Exploring a nanobody's interface with a PTS IIA component

The target is a putative cellobiose-specific IIA component of a phosphotransferase system (PTS) from Bacillota.

Target sequence: MDEKTVEQSMQLILHSGTGRSAVIEAIQVLAQDHDIEKARKSIEAAGQEIGKAHDIQTAMMSAECDGQPVEKSILLIHAQDHFMTSLAVRDMAKLMVDLYEDLKKG

Starting nanobody, numbered sequentially along the chain: QVQLVESGGALVQPGGSLRLSCAASGFTSGLTYMRWYRQAPGKEREWVAGILIISGSTSYEDSVEGRFTISRDDARNTVYLQMNSLKPEDTAVYYCTKLVEDLRTFRVSEYWGQGTQVTVSS

Structure prediction before any mutation:
């Protein structure tokens, strides 16, 4: 087993999971305090945490494209799921804030 | 309450050895990965070594591989970093960290110790 792939997988899990939880919390807080600008700032900050996972994924993808593929494992697949779901949750949360703002104007 | 307490940091001469300990307390359940990080003055924290608890699989940063060994004592809930052939560039505060993913909820937690100082100088 490639030892560096384990570290990379755990870093993907950490940064993705932390960012996803922060995005979810931003929406939960918005539902209570109705502060749209605060929610956007919180989602942006969470996006920077997910960005650390994105950098790791980009490096792994680039290495594979250069003929240095990593060993595949259930751990790596699980880490990729953390990363992809964190992006999806972030993007949906941004839309939820926009929708909330539009509804409050109407 | 999860706590991580590092010990074993000291002043040593180049070529010397040290063993760091990280005693973990508090209950956690899930995928558990224990790590050592270090931070030299004016530099960012850098990963040194890790161990995946369920399998015992270990990994090392290139500059320490062959010189450092991470290990565990499950009975004492303790992780060790054996450091041999120490160099001045190994001087840093060494941190033990614990990463846990709850496999039922997929929530991720990260815990850090307070650090132990390792100084390698003549």
């Amino acid at each position: 087993m490639d030892e560096k792939t384990v570290e990379q997988s755990m870093q993907l899990i950490l940064h993705s999971g932390t960012g996803r939880s922060a995005v979810i919390e931003a929406i939960q807080v918005l539902a209570q305090d109705h502060d749209i600008e605060k929610a956007r700032k919180s989602i942006e900050a969470a996006g920077q945490e997910i960005g650390k996972a994105h950098d790791i994924q980009t490096a792994m993808m680039s290495a594979e494209c250069d003929g240095q593929p990593v060993e595949k494992s259930i751990l790596l697949i699980h880490a990729q799921d953390h990363f992809m779901t964190s992006l999806a949750v972030r993007d949906m949360a941004k839309l939820m804030v926009d929708l909330y703002e539009d509804l409050k104007k109407g | 309450q999860v706590q991580l307490v590092e010990s074993g940091g000291a002043l040593v001469q180049p070529g010397g050895s040290l063993r760091l300990s990280c005693a973990a307390s508090g209950f956690t359940s899930g995928l558990t990965y224990m790590r050592w990080y270090r931070q030299a003055p004016g530099k960012e924290r850098e990963w040194v070594a890790g161990i995946l608890i369920i399998s015992g699989s270990t990994s090392y940063e290139d500059s320490v591989e062959g010189r450092f060994t991470i290990s565990r004592d499950d009975a004492r809930n303790t992780v060790y970093l054996q450091m041999n052939s120490l160099k001045p560039e190994d001087t840093a505060v060494y941190y033990c960290t614990k990463l846990v993913e709850d496999l039922r909820t997929f929530r991720v937690s990260e815990y850090w110790g307070q650090g132990t100082q390792v100084t390698v100088s003549s």

The structures and outcomes here are all computed predictions, with no assay behind them.

If we introduce L31I and L99F into the starting nanobody, our first template, should we expect it to improve? No, expect a decline. In CDR1, the binder's Leu31 rests against the target's Met10, which Ile31 only grazes. In CDR3, Phe99 keeps leucine's contacts with target Met10 and Leu14 and adds Ile13. Binder Leu52 picks up Met10, but binder Val108 loses Ile13 and Leu14, and framework Tyr37 loses its hydrogen bond to target Gln11. The ring may crowd its neighbours, though either replacement could be responsible.

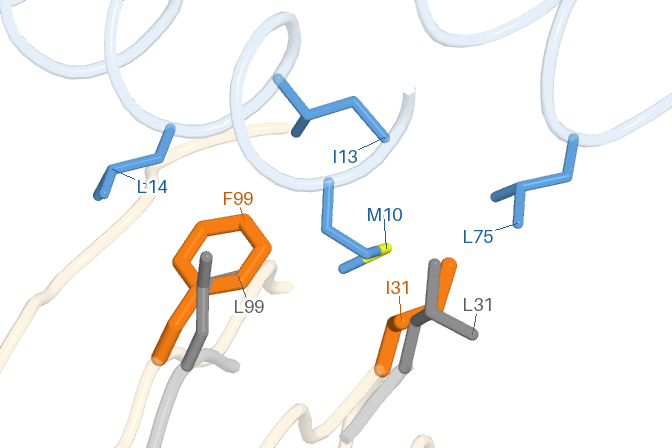
L99F and L31I with target Met10, Ile13, Leu14 and Leu75, showing old side chains in gray, new ones in orange and target residues in blue. Only one of the repeated predictions is pictured each time, with dashes for its possible hydrogen bonds; the text counts only contacts that most of the models share.

If F106Y is made, is binding predicted to suffer? No, it is expected to hold steady. Both rings lie against the target's His78 from this CDR3 position, and the added hydroxyl appears to contribute little. Only improvements are carried forward, so the template stays as it is.

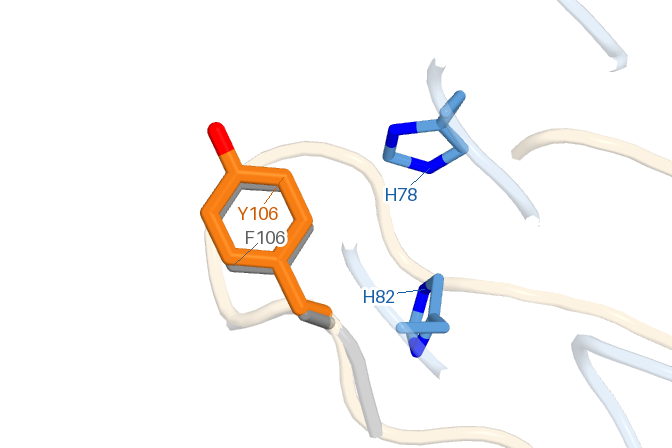
F106Y beside target His78 and His82.

Would one expect the E101Y mutant to bind less well than the template? Yes, much weaker binding is predicted. Glu101, in CDR3, sits against the target's His78 and His82 and hydrogen-bonds to both. Tyrosine trades that carboxylate for a bulky neutral ring, probably a poor match for the histidines. The mutant has no reliable modelled position on the target.

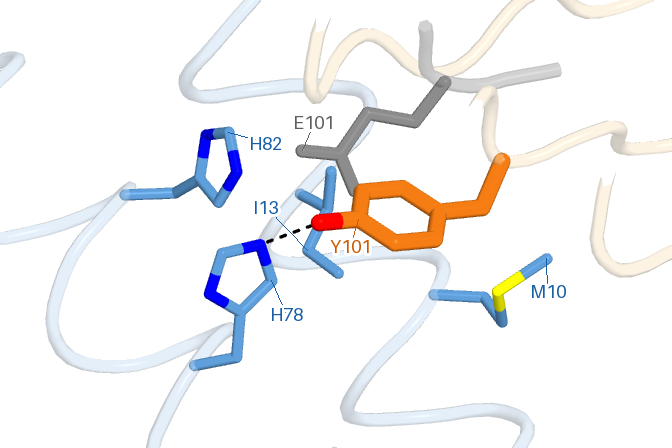
E101Y with target Met10, Ile13, His78 and His82.

Is a mutant with Y33W and T58Q predicted to bind better or worse? Far worse. Tyr33, in CDR1, hydrogen-bonds to target Glu7 and lies against Glu7 and Met10, while Thr58, in CDR2, only brushes target Glu3. The mutant's placement is too uncertain to give new contacts. Losing the tyrosine seems the likelier cause, but this pair cannot establish that.

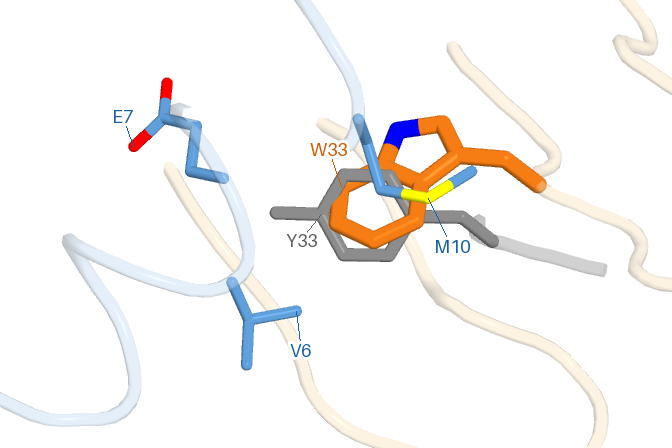
Y33W near target Val6, Glu7 and Met10.

Would you expect L99I to help the binder engage the target? Yes, it is expected to help, and this mutant becomes the template. Ile99 touches the same target residues as leucine, Met10 and Leu14, so the contacts do not explain the gain. Branching closer to the backbone may simply fit this hydrophobic patch better.

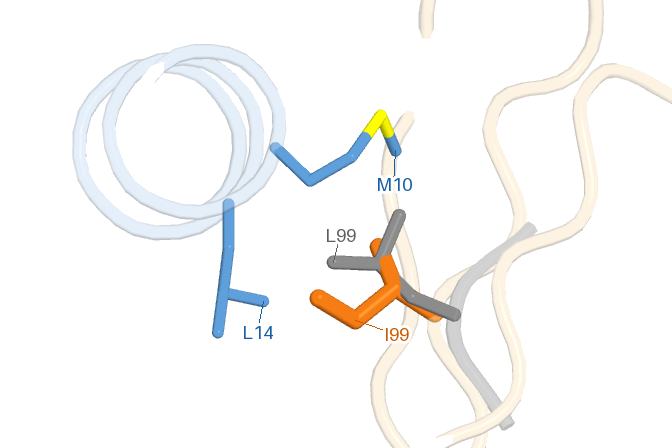
L99I beside target Met10 and Leu14.

Relative to the new template, would R107H be expected to raise or lower binding? Neither; predicted binding is about the same, and Arg107 stays. Arginine and histidine both just skim the target's Ser21, which suggests that this CDR3 position lies at the edge of the interface.

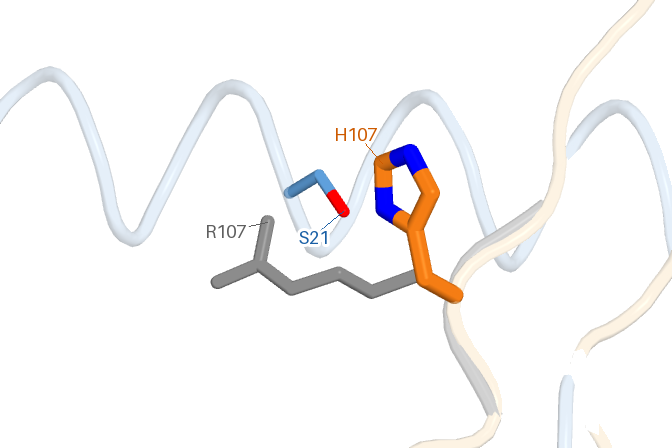
R107H next to target Ser21.

If we introduce L31V and F106L, should we expect an improvement? No, expect a decline. Val31 preserves the contact with target Met10. Leu106 gives up the ring's contact with target His78, while its backbone hydrogen-bonds to target Arg20. An aromatic face may suit His78 better, consistent with tyrosine being tolerated, although the shorter side chain at 31 could also matter.

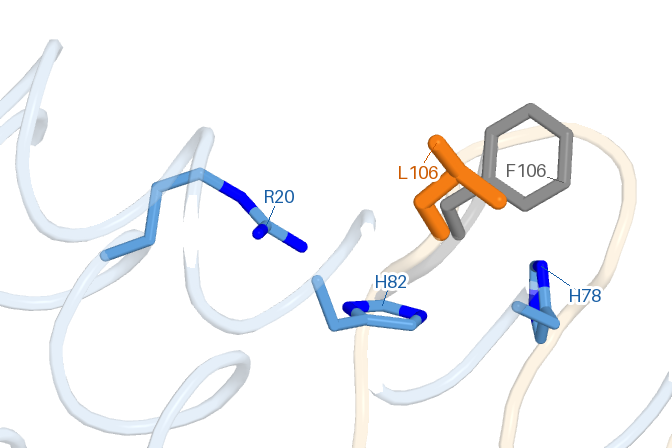
F106L with target Arg20, His78 and His82.

If E101P is made, is binding expected to suffer? Yes, it is predicted to suffer badly, and no dependable bound arrangement emerges. Proline's side chain cannot reproduce glutamate's hydrogen bonds to target His78 and His82, and its ring may also distort CDR3.

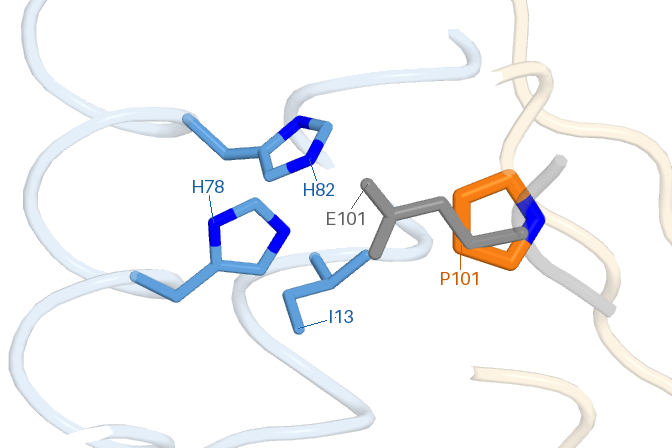
E101P near target Ile13, His78 and His82.

Is the Y33L mutant expected to bind less well than the template? Yes, far weaker binding is predicted. Leucine is hydrophobic enough to suit target Met10 in principle, but it lacks tyrosine's flat ring and has no hydroxyl to offer target Glu7. That explanation rests on chemistry, since the mutant cannot be placed with any certainty.

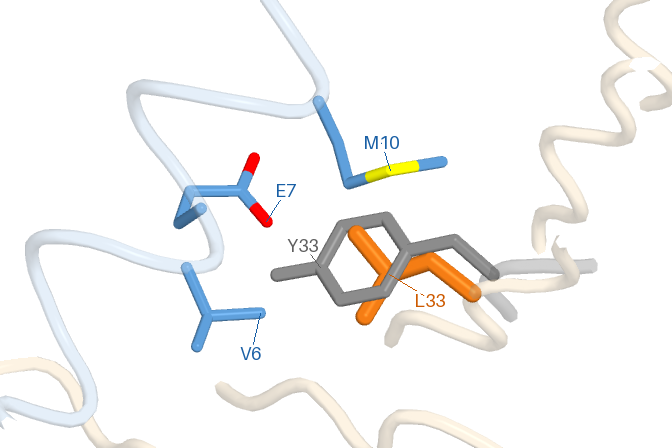
Y33L with target Val6, Glu7 and Met10.

Is a mutant carrying E101N and R107S predicted to bind better or worse than the template? Much worse. Asn101 still hydrogen-bonds to target His78 and His82, but its close packing shifts from them to target Ile13. Ser107 loses arginine's faint touch on target Ser21. Hydrogen bonds alone may be insufficient at 101, with glutamate's charge or reach also needed, though the serine could share the blame.

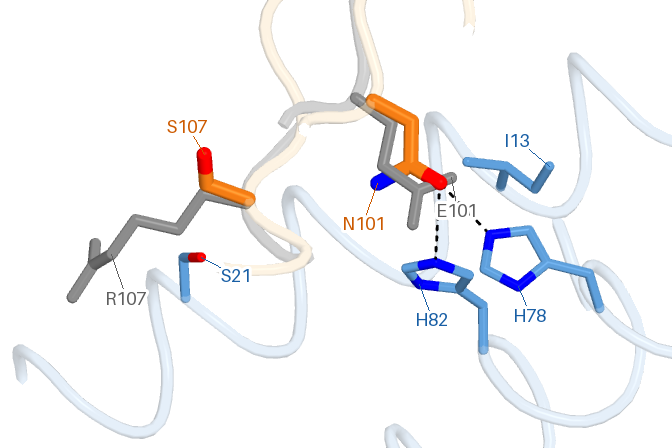
E101N and R107S with target Ile13, Ser21, His78 and His82.

Would you expect Y33P to help engagement? No, it is expected to hinder it severely, leaving no trustworthy picture of the complex. Proline removes the aromatic side chain that meets target Glu7 and Met10, and it may disturb the binder's backbone as well.

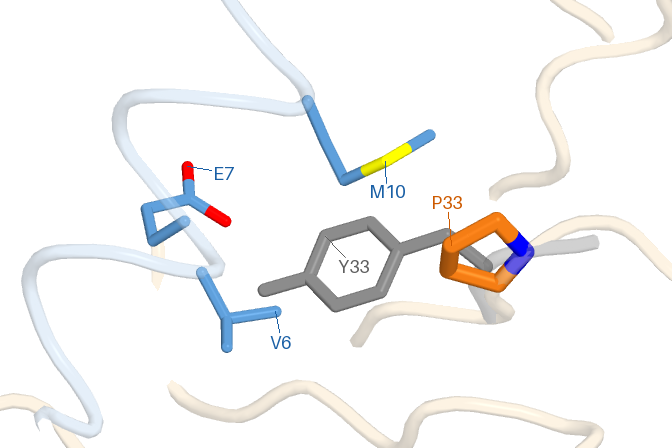
Y33P laid onto the template's pose, with target Val6, Glu7 and Met10.

Would V108F be expected to raise or lower binding? Lower it, most likely by a wide margin. Val108, in CDR3, nestles against Ile13, Leu14 and Gly17 on a target helix. Glycine lets a compact side chain come close, and phenylalanine is probably too large for the space. The mutant's own contacts remain unresolved.

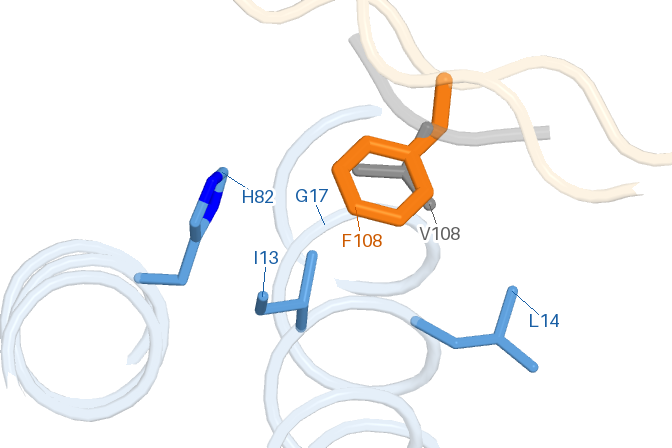
V108F with target Ile13, Leu14, Gly17 and His82.

If we introduce E101Y now that the template carries Ile99, should we expect improvement? No, expect a steep decline again, with no credible bound position. The change at 99 apparently cannot make up for losing glutamate's interactions with target His78 and His82.

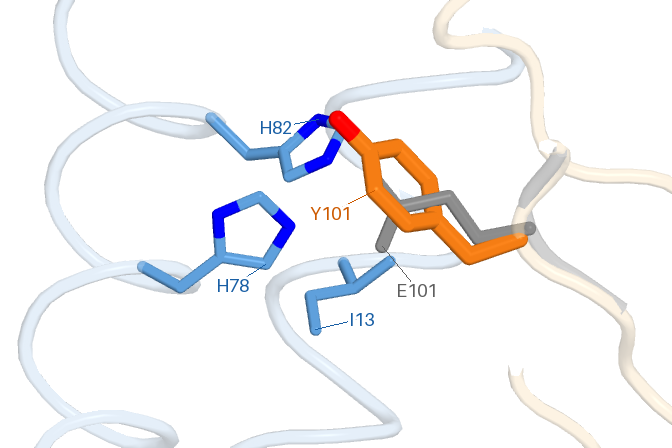
E101Y laid onto the template's pose, with target Ile13, His78 and His82.

If S59R and E101S are made together, is binding expected to suffer? Yes, predicted binding falls sharply, and the new contacts are uncertain. In CDR2, arginine replaces a small serine that rests on target Glu3. At 101, serine offers the target histidines neither glutamate's charge nor its length. The result fits the other losses at 101, but says little about Arg59 alone.

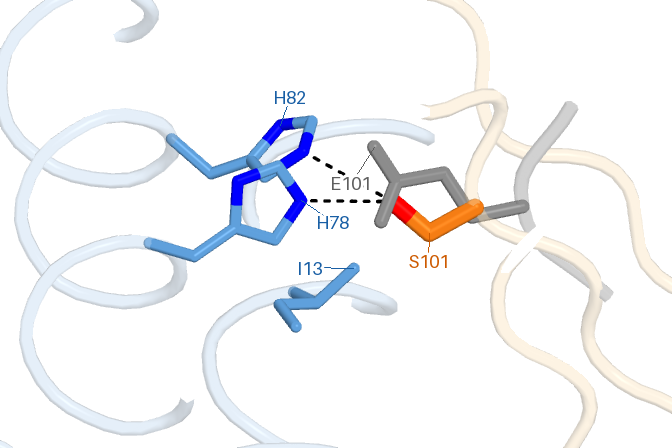
E101S beside target Ile13, His78 and His82.

Would one expect a mutant with S57T and R107V to bind less well? No, better binding is predicted, and both replacements join the template. Ser57, in CDR2, has no consistent contact, whereas Thr57 lightly touches target Met1 and Val6. Val107 grazes target Ser21 just as arginine does. Such faint contacts hardly explain the gain, and neither replacement can be credited alone.

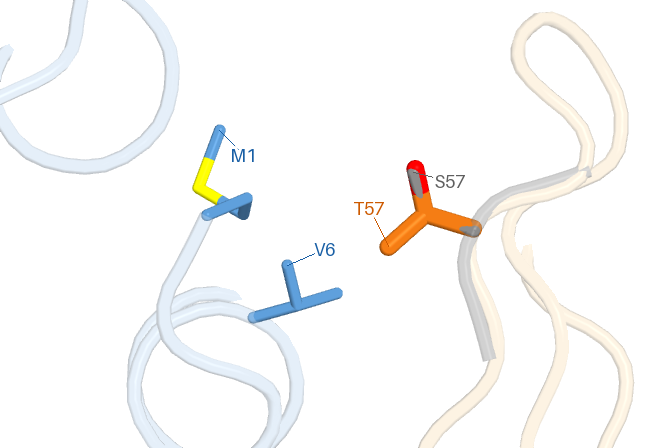
S57T near target Met1 and Val6.

Is the S59E mutant predicted to bind better or worse than this template? Better, and it becomes the template in turn. Where Ser59 rests on target Glu3, Glu59 lies against Lys4 and Val6 and hydrogen-bonds to the backbone of Thr5, Val6 and Glu7. These target residues begin a helix, where exposed backbone NH groups welcome a negative charge, so the glutamate probably acts as a cap.

The binder's framework contacts change too. Trp47 gains contact with target Lys4, and Tyr60 makes a backbone hydrogen bond to that lysine. Binder Glu65 is no longer near the like-charged target Glu3, although binder Asp62 now sits near target Asp2.

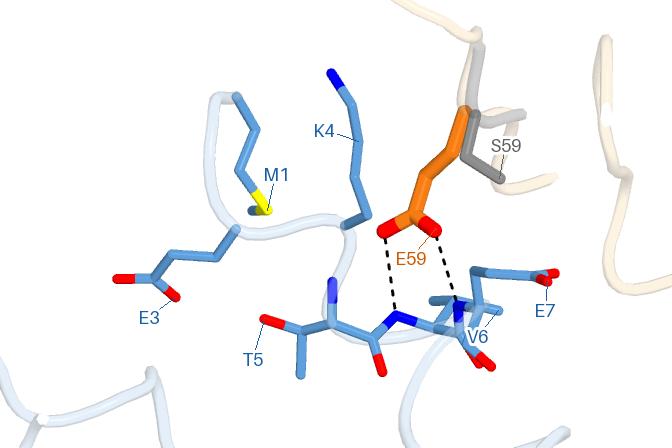
S59E with target Met1, Glu3, Lys4, Thr5, Val6 and Glu7.

Relative to that template, would Y33W alone be expected to raise or lower binding? Lower it greatly, according to the prediction. Tyr33 here lies against target Val6, Glu7 and Met10 and hydrogen-bonds to Glu7. Trp33 keeps only Met10 and adds Ile13. Elsewhere in the binder, Leu31 leaves Met10, Tyr37 and Trp47 lose their respective hydrogen bonds to target Gln11 and Glu7, and Glu59 presses against the like-charged Glu7. The larger ring seems to unsettle the surrounding interface, and Tyr33 stays.

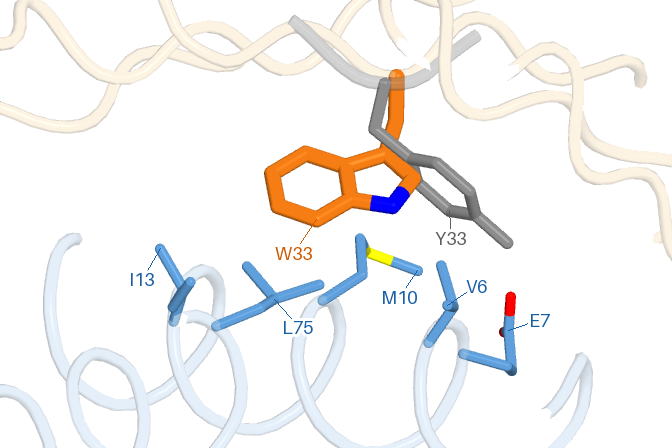
Y33W with target Val6, Glu7, Met10, Ile13 and Leu75.

The best design overall carries S57T, S59E, L99I and R107V. It is predicted to bind far better than the starting nanobody, with a confidently modelled interface.

Final sequence: QVQLVESGGALVQPGGSLRLSCAASGFTSGLTYMRWYRQAPGKEREWVAGILIISGTTEYEDSVEGRFTISRDDARNTVYLQMNSLKPEDTAVYYCTKIVEDLRTFVVSEYWGQGTQVTVSS

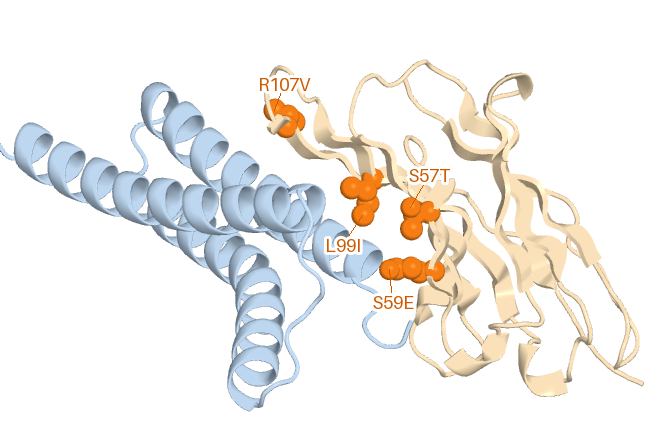
The whole final complex, with the target in pale blue, the binder in pale orange and side chains that differ from the start as orange spheres.

For this target, the predictions favor a binder with well-placed polar groups around a compact hydrophobic centre. They favor tyrosine at binder position 33 for target Glu7 and Met10, glutamate at 101 for His78 and His82, and glutamate at 59 for the helix beginning at Thr5. The framework supports these with hydrogen bonds from Tyr37 to target Gln11 and from Trp47 to target Glu7, plus a salt bridge from Asp62 to target Lys4.

Along the target's Met10, Ile13, Leu14 and Gly17, the predictions favor modest aliphatic side chains: the binder's Leu31, Ile99 and Val108. Either phenylalanine or tyrosine serves at 106, against target His78. Position 107 looks more permissive, with valine favored in combination with Thr57. The changes to avoid are replacing Tyr33, even with tryptophan, giving up Glu101, and putting a bulky ring at 108 or, less certainly, at 99.